# Tuning a nanobody against a Filifactor alocis protein

The target is a DUF4825 domain-containing protein from Filifactor alocis, or possibly one domain of it: MKYLRQRIYCVSMILMALIYFAGCNRTEISELQEDDALTQYHTEYVGDSTKVIQITSKQSYPPGYSYDHIAIESKEEPYGLTVYLTVEGADDDSKKKLKENANVTFELIGNLESIKYIDARTAEEIASFTRES

The starting nanobody: QVQLQESGGGLVQPGGSLRLSCIASGRTDGILAMGWFRQVPGKERTFVSGIRWNIGTTYYVNSVKGRFTISRDRAKNTVYLQMNSLKPEDTAVYYCAAKKFGEKDNYWGQGTQVTVSS

Modelled complex:
Amino acid sequence: MKYLRQRIYCVSMILMALIYFAGCNRTEISELQEDDALTQYHTEYVGDSTKVIQITSKQSYPPGYSYDHIAIESKEEPYGLTVYLTVEGADDDSKKKLKENANVTFELIGNLESIKYIDARTAEEIASFTRES
Amino acid sequence: QVQLQESGGGLVQPGGSLRLSCIASGRTDGILAMGWFRQVPGKERTFVSGIRWNIGTTYYVNSVKGRFTISRDRAKNTVYLQMNSLKPEDTAVYYCAAKKFGEKDNYWGQGTQVTVSS
Repeated sequence: MKYLRQRIYCVSMILMALIYFAGCNRTEISELQEDDALTQYHTEYVGDSTKVIQITSKQSYPPGYSYDHIAIESKEEPYGLTVYLTVEGADDDSKKKLKENANVTFELIGNLESIKYIDARTAEEIASFTRES
Repeated sequence: QVQLQESGGGLVQPGGSLRLSCIASGRTDGILAMGWFRQVPGKERTFVSGIRWNIGTTYYVNSVKGRFTISRDRAKNTVYLQMNSLKPEDTAVYYCAAKKFGEKDNYWGQGTQVTVSS
């Protein structure tokens, strides 16, 4: 009786493991998820200001930029987002890397179509992107 | 929750072309990626191509690069696979897949048969 109970228990664990392995046997699409730390803040709506602030403020910006605040452009389509950055010694290479930040933001905010990065102190545009750019 | 419906499979000669489509319906908010897998009888389902839904980044298995093109229309909730220069080795059931944010498992379509034979 002791060994029969163990065998039943082992079969149950194997069946549950096969179920989990079948679910985890998918590759490629499952591995396309990039930033699990920010995916919890995903929203379909740029007007979800709490999530949009968390998405933008928690990103790592290139050297010479740091997050300051945002403005949401949601009066009419296409919807936009302005991200104000403090600029301290950023160069052209750092400016080009803002495309990576924009792509993370576009992925996590479903109805966002444009992003503008602005120097918080001078109000000068650093860069701008559209979802398809 | 998400339903996936493939179309566009069929029989073609080597060197021919097919265009697969997959329409997503139901709760389609929060799609992270969509793509295509294929399965030959007696083998595991394998990745063919994928696209990140919101940003359009594409991925291909090496054996289809330059021959297959994935694209999507977000307004129609549809992903496409243009298959050119088809080979007998491409014969399989092609499955549409979708991955949603925060979910472990993919959603799967019913599959569409592609047969490349002279």

Numbering runs sequentially along each chain, without an antibody scheme. The site spans the target's acid-rich stretch from Glu28 to Tyr45, a helix around Glu107, and nearby Gly110 and Arg131. All three of the nanobody's CDR loops reach it, along with parts of the framework.

Every structure and binding effect here is computed, not measured. Each design mutates the nanobody and is compared with the parent, the best design so far.

## What comes of arginine in place of Gly50 and Lys99, and serine in place of Asp105?

Lys99 in CDR3 grazes the target's Ile29. Gly50 in CDR2 and Asp105 in CDR3 make no steady contact.

Prediction: This design ranks higher and becomes the parent. The pose shifts, both arginines lie against the target's Leu32, and Arg50 hydrogen-bonds to the backbone of its Glu31. Ser105 makes no steady contact. Better cover for that leucine and added positive charge near an acidic surface may both help.

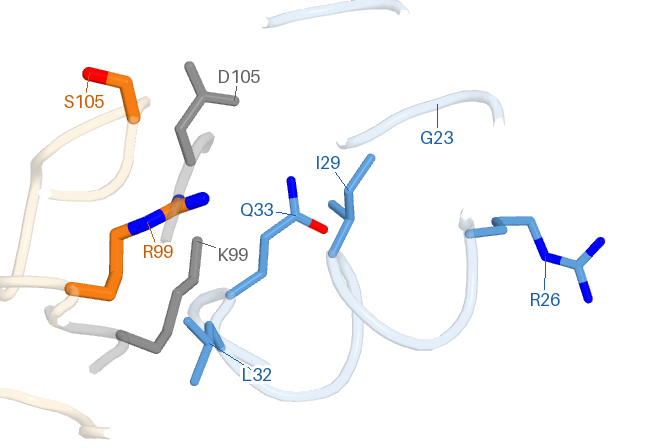
Positions 99 and 105 near the target's Ile29, Leu32 and Gln33, with old side chains gray, new ones orange and target residues blue. These views use one predicted model apiece and draw its polar contacts as dashes; the description keeps to bonds found in a majority of the models.

## How does serine in place of Arg52 and Phe101 fare?

Arg52 in CDR2 forms salt bridges with the target's Asp35 and Glu107. Phe101 in CDR3 nestles among the target's Thr39, His42, Glu107 and Leu108.

Prediction: Binding is predicted to be far worse, and no reliable complex emerges. Serine probably cannot replace either the charged reach or the broad ring.

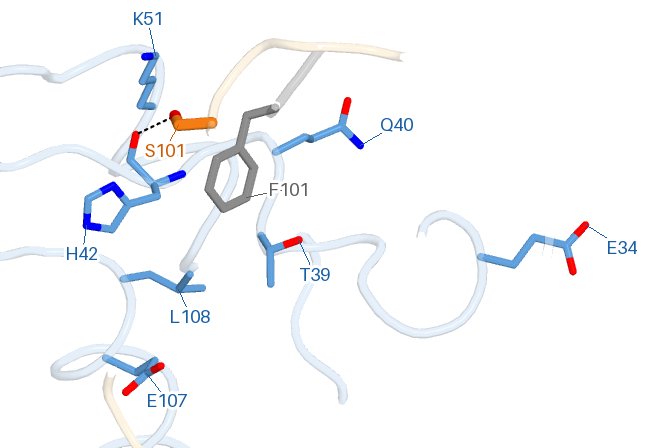
Serine at 101 near the target's Thr39, His42, Glu107 and Leu108.

## What about methionine in place of Leu32, tryptophan in place of Met34 and threonine in place of Phe101?

In CDR1, the nanobody's Leu32 rests against the target's Glu34, and Met34 brushes the target's Leu32. Phe101 occupies the patch around the target's His42.

Prediction: The design underperforms badly in silico, with no trustworthy pose. Threonine may underfill that patch, and tryptophan may crowd the nanobody's core.

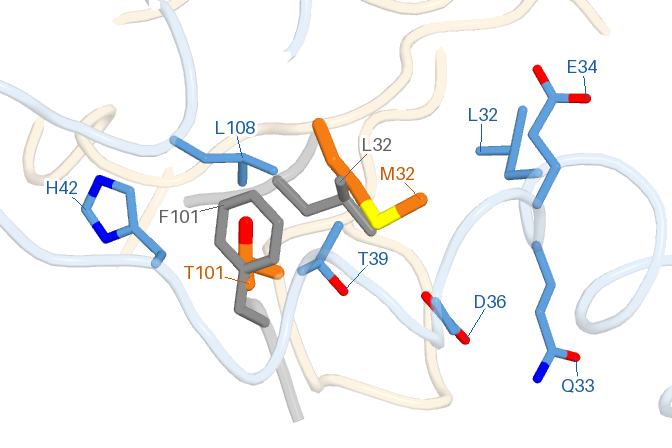
Threonine at 101 and methionine at 32 near the target's Glu34, His42 and Leu108.

## What happens with serine in place of Arg50 and leucine in place of Ala97?

Arg50 holds the target's Glu31 backbone and Leu32. Ala97 in CDR3 only skims that leucine.

Prediction: These mutations are expected to reduce affinity. Both new residues touch the target's Leu32, but the hydrogen bond disappears, and the shifted pose pulls the nanobody's Ala33, Phe47 and Arg99 off their partners. The new packing apparently cannot cover those losses.

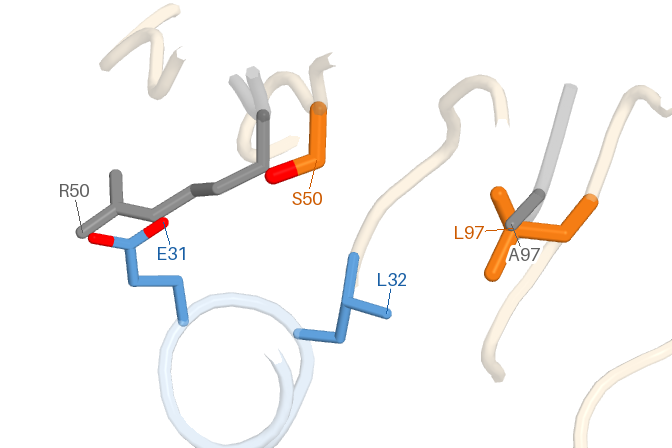
Serine at 50 and leucine at 97 beside the target's Glu31 and Leu32.

## What follows from threonine in place of Leu32 and aspartate in place of Asn54?

The nanobody's Leu32 meets the target's Glu34. Asn54 in CDR2 hydrogen-bonds to the target's Glu107 backbone and, through its own backbone, to the target's Arg131.

Prediction: The design ranks much lower, and its placement is uncertain. Aspartate's side chain cannot donate that hydrogen bond and would put negative charge beside a glutamate, a plausible part of the loss.

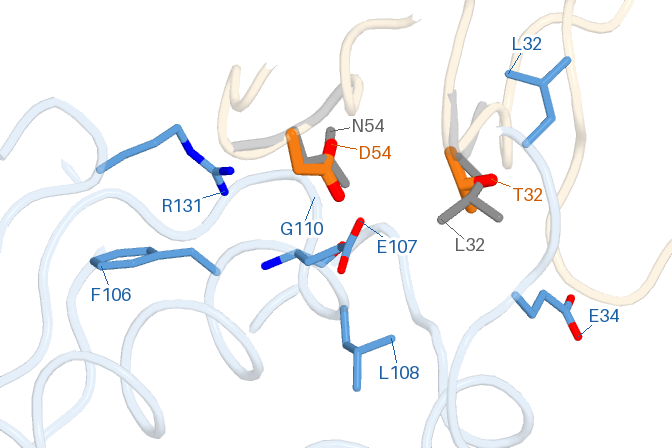
Aspartate at 54 and threonine at 32, laid onto the parent's pose near the target's Glu34, Glu107 and Arg131.

## How does histidine in place of Arg52 fare with asparagine in place of Gly102?

Arg52 pairs with the target's Asp35 and Glu107. In CDR3, the backbone of Gly102 hydrogen-bonds to the target's Glu34.

Prediction: The pair is predicted to weaken binding greatly. His52 hydrogen-bonds to the target's Glu107, but the salt bridges are gone, while Asn102 reaches the backbone of the target's Thr39 and Gln40. Histidine, shorter and mostly neutral, is the likelier culprit.

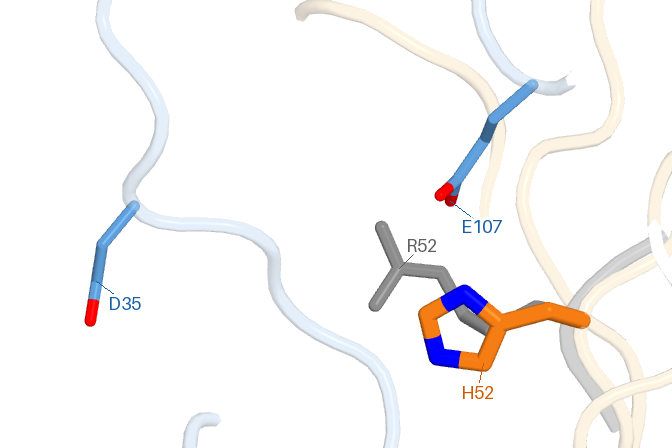
Histidine at 52 with the target's Asp35 and Glu107.

## What do lysine in place of Asp29 and leucine in place of Phe101 do?

Asp29 in CDR1 lies against the target's Glu44. Phe101 spans the target's Thr39, His42, Glu107 and Leu108.

Prediction: The design falls far below the parent in the ranking. Lys29 finds no steady partner despite its opposite charge, and Leu101 keeps the patch except for Glu107. As the pose shifts, the nanobody's Gly30 and Asn54 lose hydrogen bonds to the target's Glu44 and Glu107, suggesting that hydrophobicity at 101 is not enough to hold the loops in place.

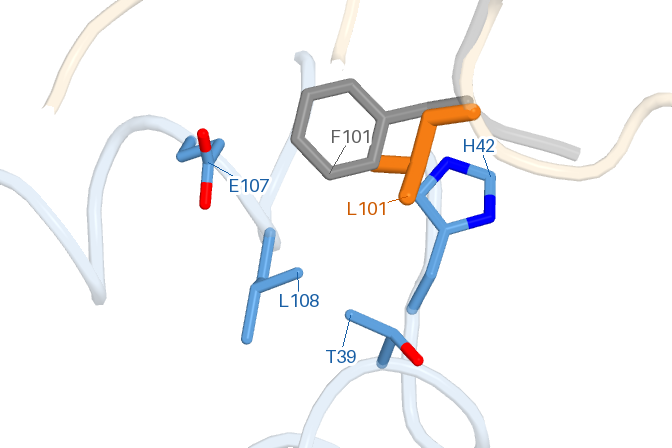
Leucine at 101 near the target's Thr39, His42, Glu107 and Leu108, with the old binder laid onto the new pose.

## What about arginine in place of Lys100 and leucine in place of Phe101?

Lys100 in CDR3 has only slight contact with the target's Glu34. Phe101 sits against the target's His42 and its neighbors.

Prediction: A large drop in affinity is expected, and the complex cannot be modelled with confidence. Arginine preserves the charge at 100, so suspicion falls on the missing ring.

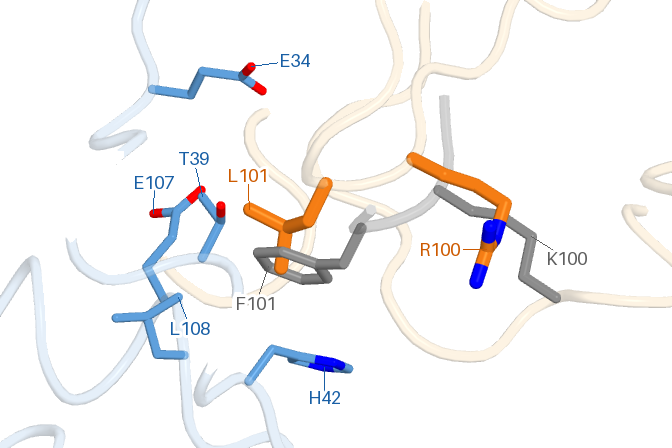
Leucine at 101 and arginine at 100 near the target's Glu34, His42 and Leu108.

## What comes of serine in place of Ala97 and aspartate in place of Asn106?

Both of these CDR3 residues lightly brush the target's Leu32.

Prediction: The design ranks about level with the parent, which stays. Neither new residue makes steady contact, and a shift in pose costs the framework's Phe37 and Phe47 some packing. The contacts do not explain why this matters so little.

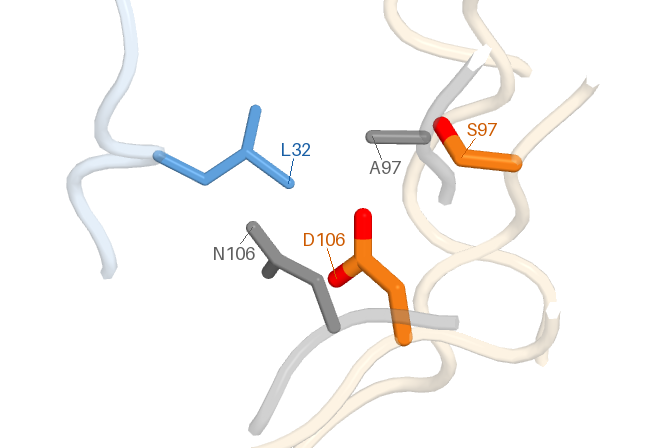
Aspartate at 106 and serine at 97 with the target's Leu32.

## What happens with asparagine in place of Gly102 and valine in place of Asn106?

Gly102 offers a backbone hydrogen bond to the target's Glu34, and Asn106 grazes the target's Leu32.

Prediction: This design outperforms in silico and takes over as parent. Val106 settles against the target's Glu28, Ile29 and Leu32, and Asn102 hydrogen-bonds to its Thr39 backbone. The pose shifts, letting Arg50 and Arg52 bond to the target's Gln33. Valine plausibly suits this greasy spot, though the mutations share the credit. Asn102's success here also points to histidine as the earlier problem.

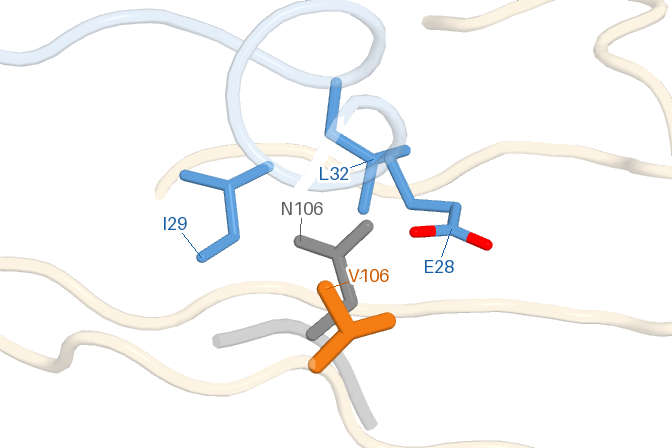
Valine at 106 beside the target's Glu28, Ile29 and Leu32.

## How do proline in place of Arg50 and tyrosine in place of Ile55 fare?

Arg50 engages the target's Leu32 and Gln33. Ile55 in CDR2 leans on the target's Phe106 and Glu107.

Prediction: Predicted binding is much weaker, with no dependable pose. Proline cannot make arginine's hydrogen bonds and may distort the strand, while tyrosine may be too bulky against the helix.

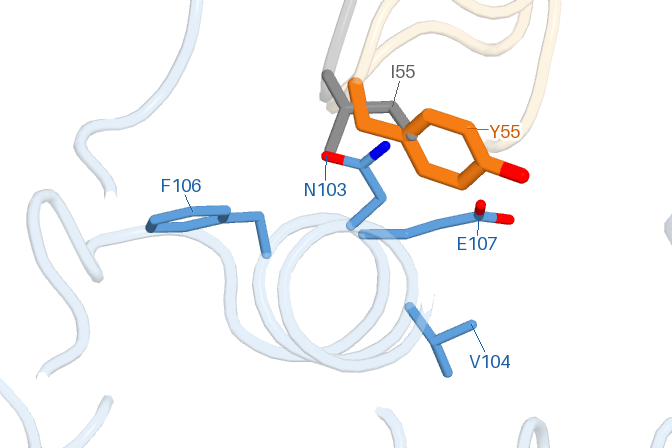
Tyrosine at 55 near the target's Asn103, Phe106 and Glu107.

## What about leucine in place of Gly35, glycine in place of Arg50 and threonine in place of Lys104?

Gly35 in CDR1 skims the target's Leu32, which Arg50 grips along with Gln33. Lys104 in CDR3 brushes the target's Ile29 and Asp35.

Prediction: The design ranks lower. The nanobody adopts a different pose, in which none of the new residues makes steady contact. Losing Arg50 and adding bulk at 35 may spoil the leucine's seat.

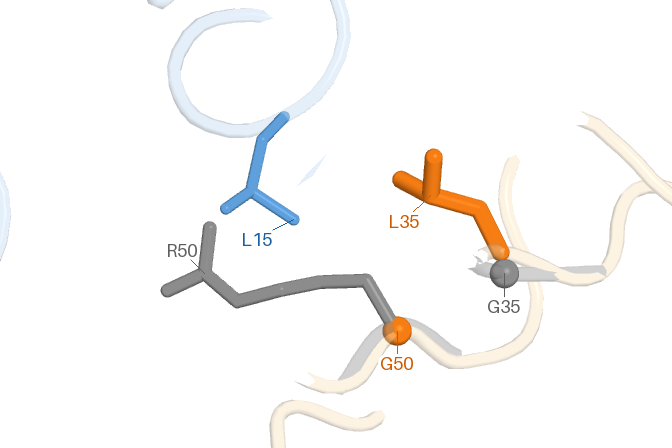
Glycine at 50 and leucine at 35 with the target's Leu15, the old binder laid onto the new pose.

## What follows from threonine in place of Arg52 and leucine in place of Asn102?

Arg52 bonds to the target's Gln33 and Glu107, and Asn102 to the target's Thr39 backbone.

Prediction: The mutations are expected to reduce affinity sharply, and no convincing complex forms. Threonine is short and uncharged and leucine's side chain cannot hydrogen-bond, so both polar links are probably lost.

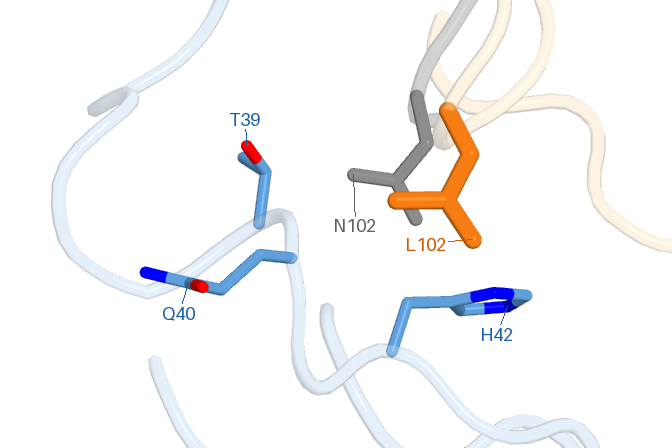
Leucine at 102 near the target's Thr39, Gln40 and His42.

## What do arginine in place of Ala97 and tyrosine in place of Arg99 do?

Ala97 now sits against the target's Leu32. Arg99 lies along the target's Ile29 and Leu32, bonds to its Gln33 backbone and forms a salt bridge with its Asp35.

Prediction: This design underperforms by a wide margin in silico, leaving the pose unresolved. Tyrosine cannot form the salt bridge, and arginine may not fit where alanine did.

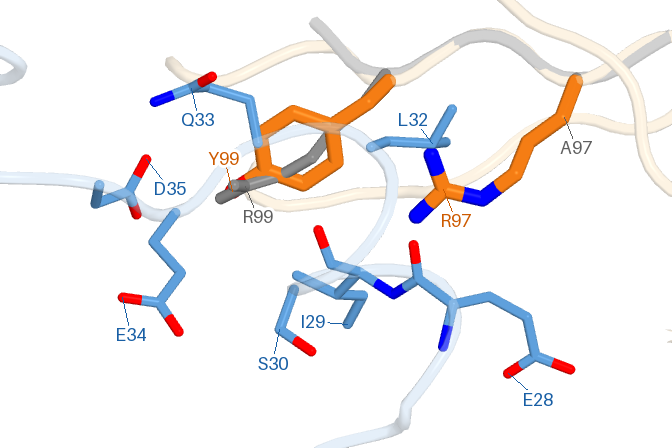
Tyrosine at 99 and arginine at 97, laid onto the parent's pose near the target's Ile29, Leu32 and Asp35.

## What about asparagine in place of Gly30, threonine in place of Arg52 and glutamine in place of Phe101?

The backbone of Gly30 in CDR1 bonds to the target's Glu44. Arg52 and Phe101 both reach the target's Glu107, among other partners.

Prediction: The nanobody is predicted to bind far worse and has no credible placement. Removing both the salt bridge and the ring could account for this, so Asn30's effect is unknown.

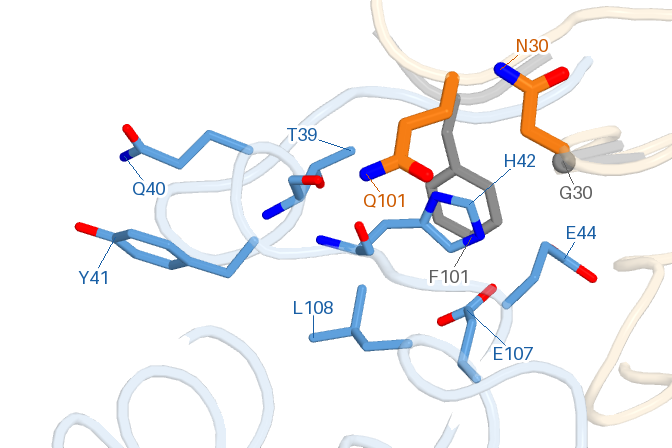
Glutamine at 101 and asparagine at 30, laid onto the parent's pose near the target's His42, Glu44 and Leu108.

## How do arginine in place of Asn54 and isoleucine in place of Phe101 fare?

Asn54 links the target's Glu107 and Arg131, while Phe101 covers the patch beside the target's His42.

Prediction: The ranking drops steeply, and the pose is unreliable. Arg54 may be repelled by the target's Arg131, and isoleucine lacks phenylalanine's flat face.

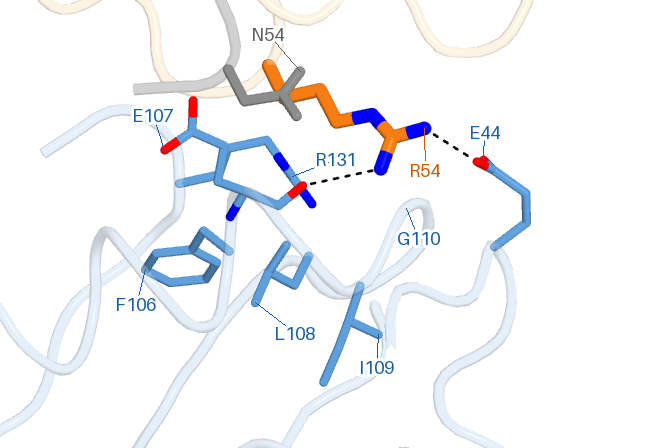
Arginine at 54 near the target's Glu107, Gly110 and Arg131.

## What happens with leucine in place of Asp29 and serine in place of Thr57?

Asp29 rests against the target's Glu44. Thr57 in CDR2 has no steady partner.

Prediction: The pair is expected to enhance affinity and gives the new parent. Leu29 still touches the target's Glu44, and Ser57 stays clear. Keeping that contact without like-charge repulsion may explain the gain, though neither mutation is tested alone.

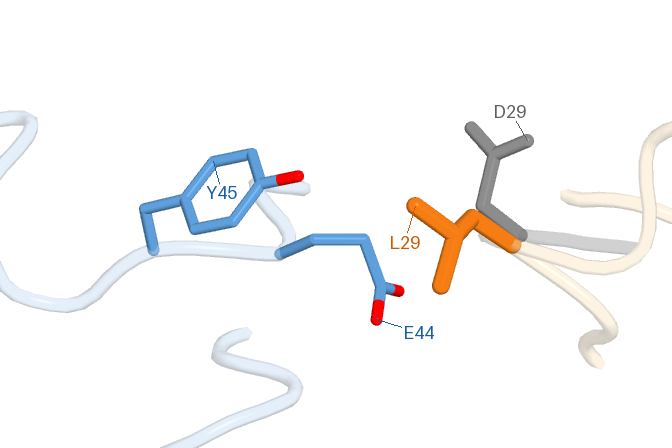
Leucine at 29 beside the target's Glu44 and Tyr45.

## What comes of phenylalanine in place of Leu32 and glycine in place of Arg50?

The nanobody's Leu32 lies against the target's Gln33. Arg50 touches the target's Leu32 and bonds to its backbone.

Prediction: These mutations are predicted to weaken binding. Phe32 reaches the target's Leu32, Gln33 and Glu107, but Gly50 makes only glancing contact, and the shifted pose strips framework packing from the target's Glu31 and Leu32. The larger ring apparently cannot compensate.

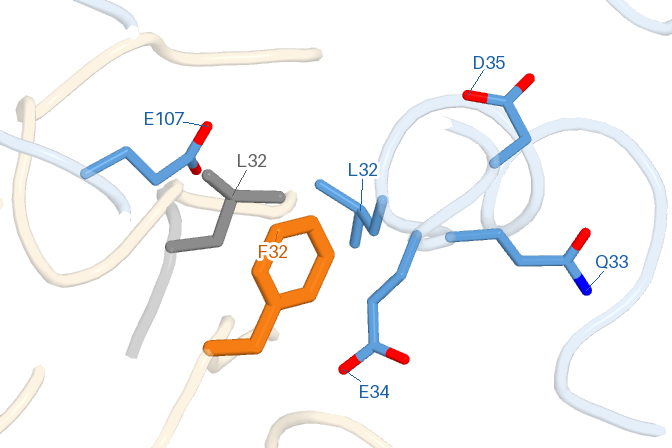
Phenylalanine at 32 near the target's Leu32, Gln33 and Glu107.

## What this target wants

The best design carries Leu29, Arg50, Ser57, Arg99, Asn102, Ser105 and Val106. It ranks far above the start, with a confidently predicted interface: QVQLQESGGGLVQPGGSLRLSCIASGRTLGILAMGWFRQVPGKERTFVSRIRWNIGSTYYVNSVKGRFTISRDRAKNTVYLQMNSLKPEDTAVYYCAARKFNEKSVYWGQGTQVTVSS

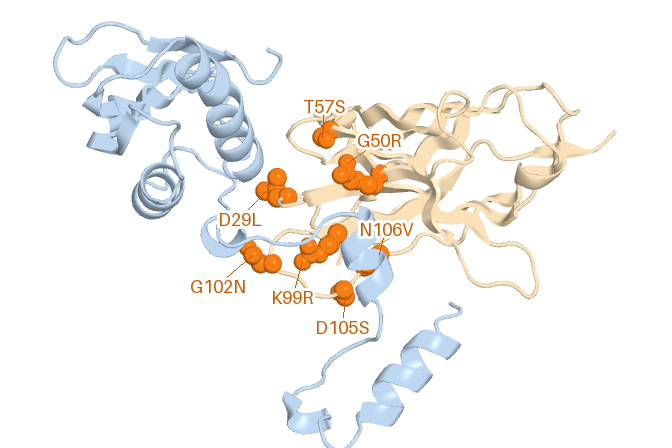
The final complex, with the target pale blue, the nanobody pale orange and side chains that differ from the start as orange spheres.

The predictions favor phenylalanine at 101, against the target's Thr39, His42, Glu107 and Leu108, and arginine at 52, paired with the target's Glu107. Every design replacing either ranks far lower, although each carries other mutations too.

They also favor enclosing the target's Leu32 with the nanobody's Ala33, Phe37, Ala97 and Val106, plus arginines at 50 and 99. These long side chains combine packing with hydrogen bonds to the target's backbone, and Arg99 also pairs with the target's Asp35. Around the edges, the preferred residues are neutral: asparagines at 54 and 102 for backbone hydrogen bonds, isoleucine at 55 against the target's Phe106, and leucine at 29 beside its Glu44.

The modelled results argue against shrinking those arginines, losing the ring at 101, adding bulk at 97 or placing either charge at 54. Positive charge seems to suit this acidic site best where the side chain has a definite partner.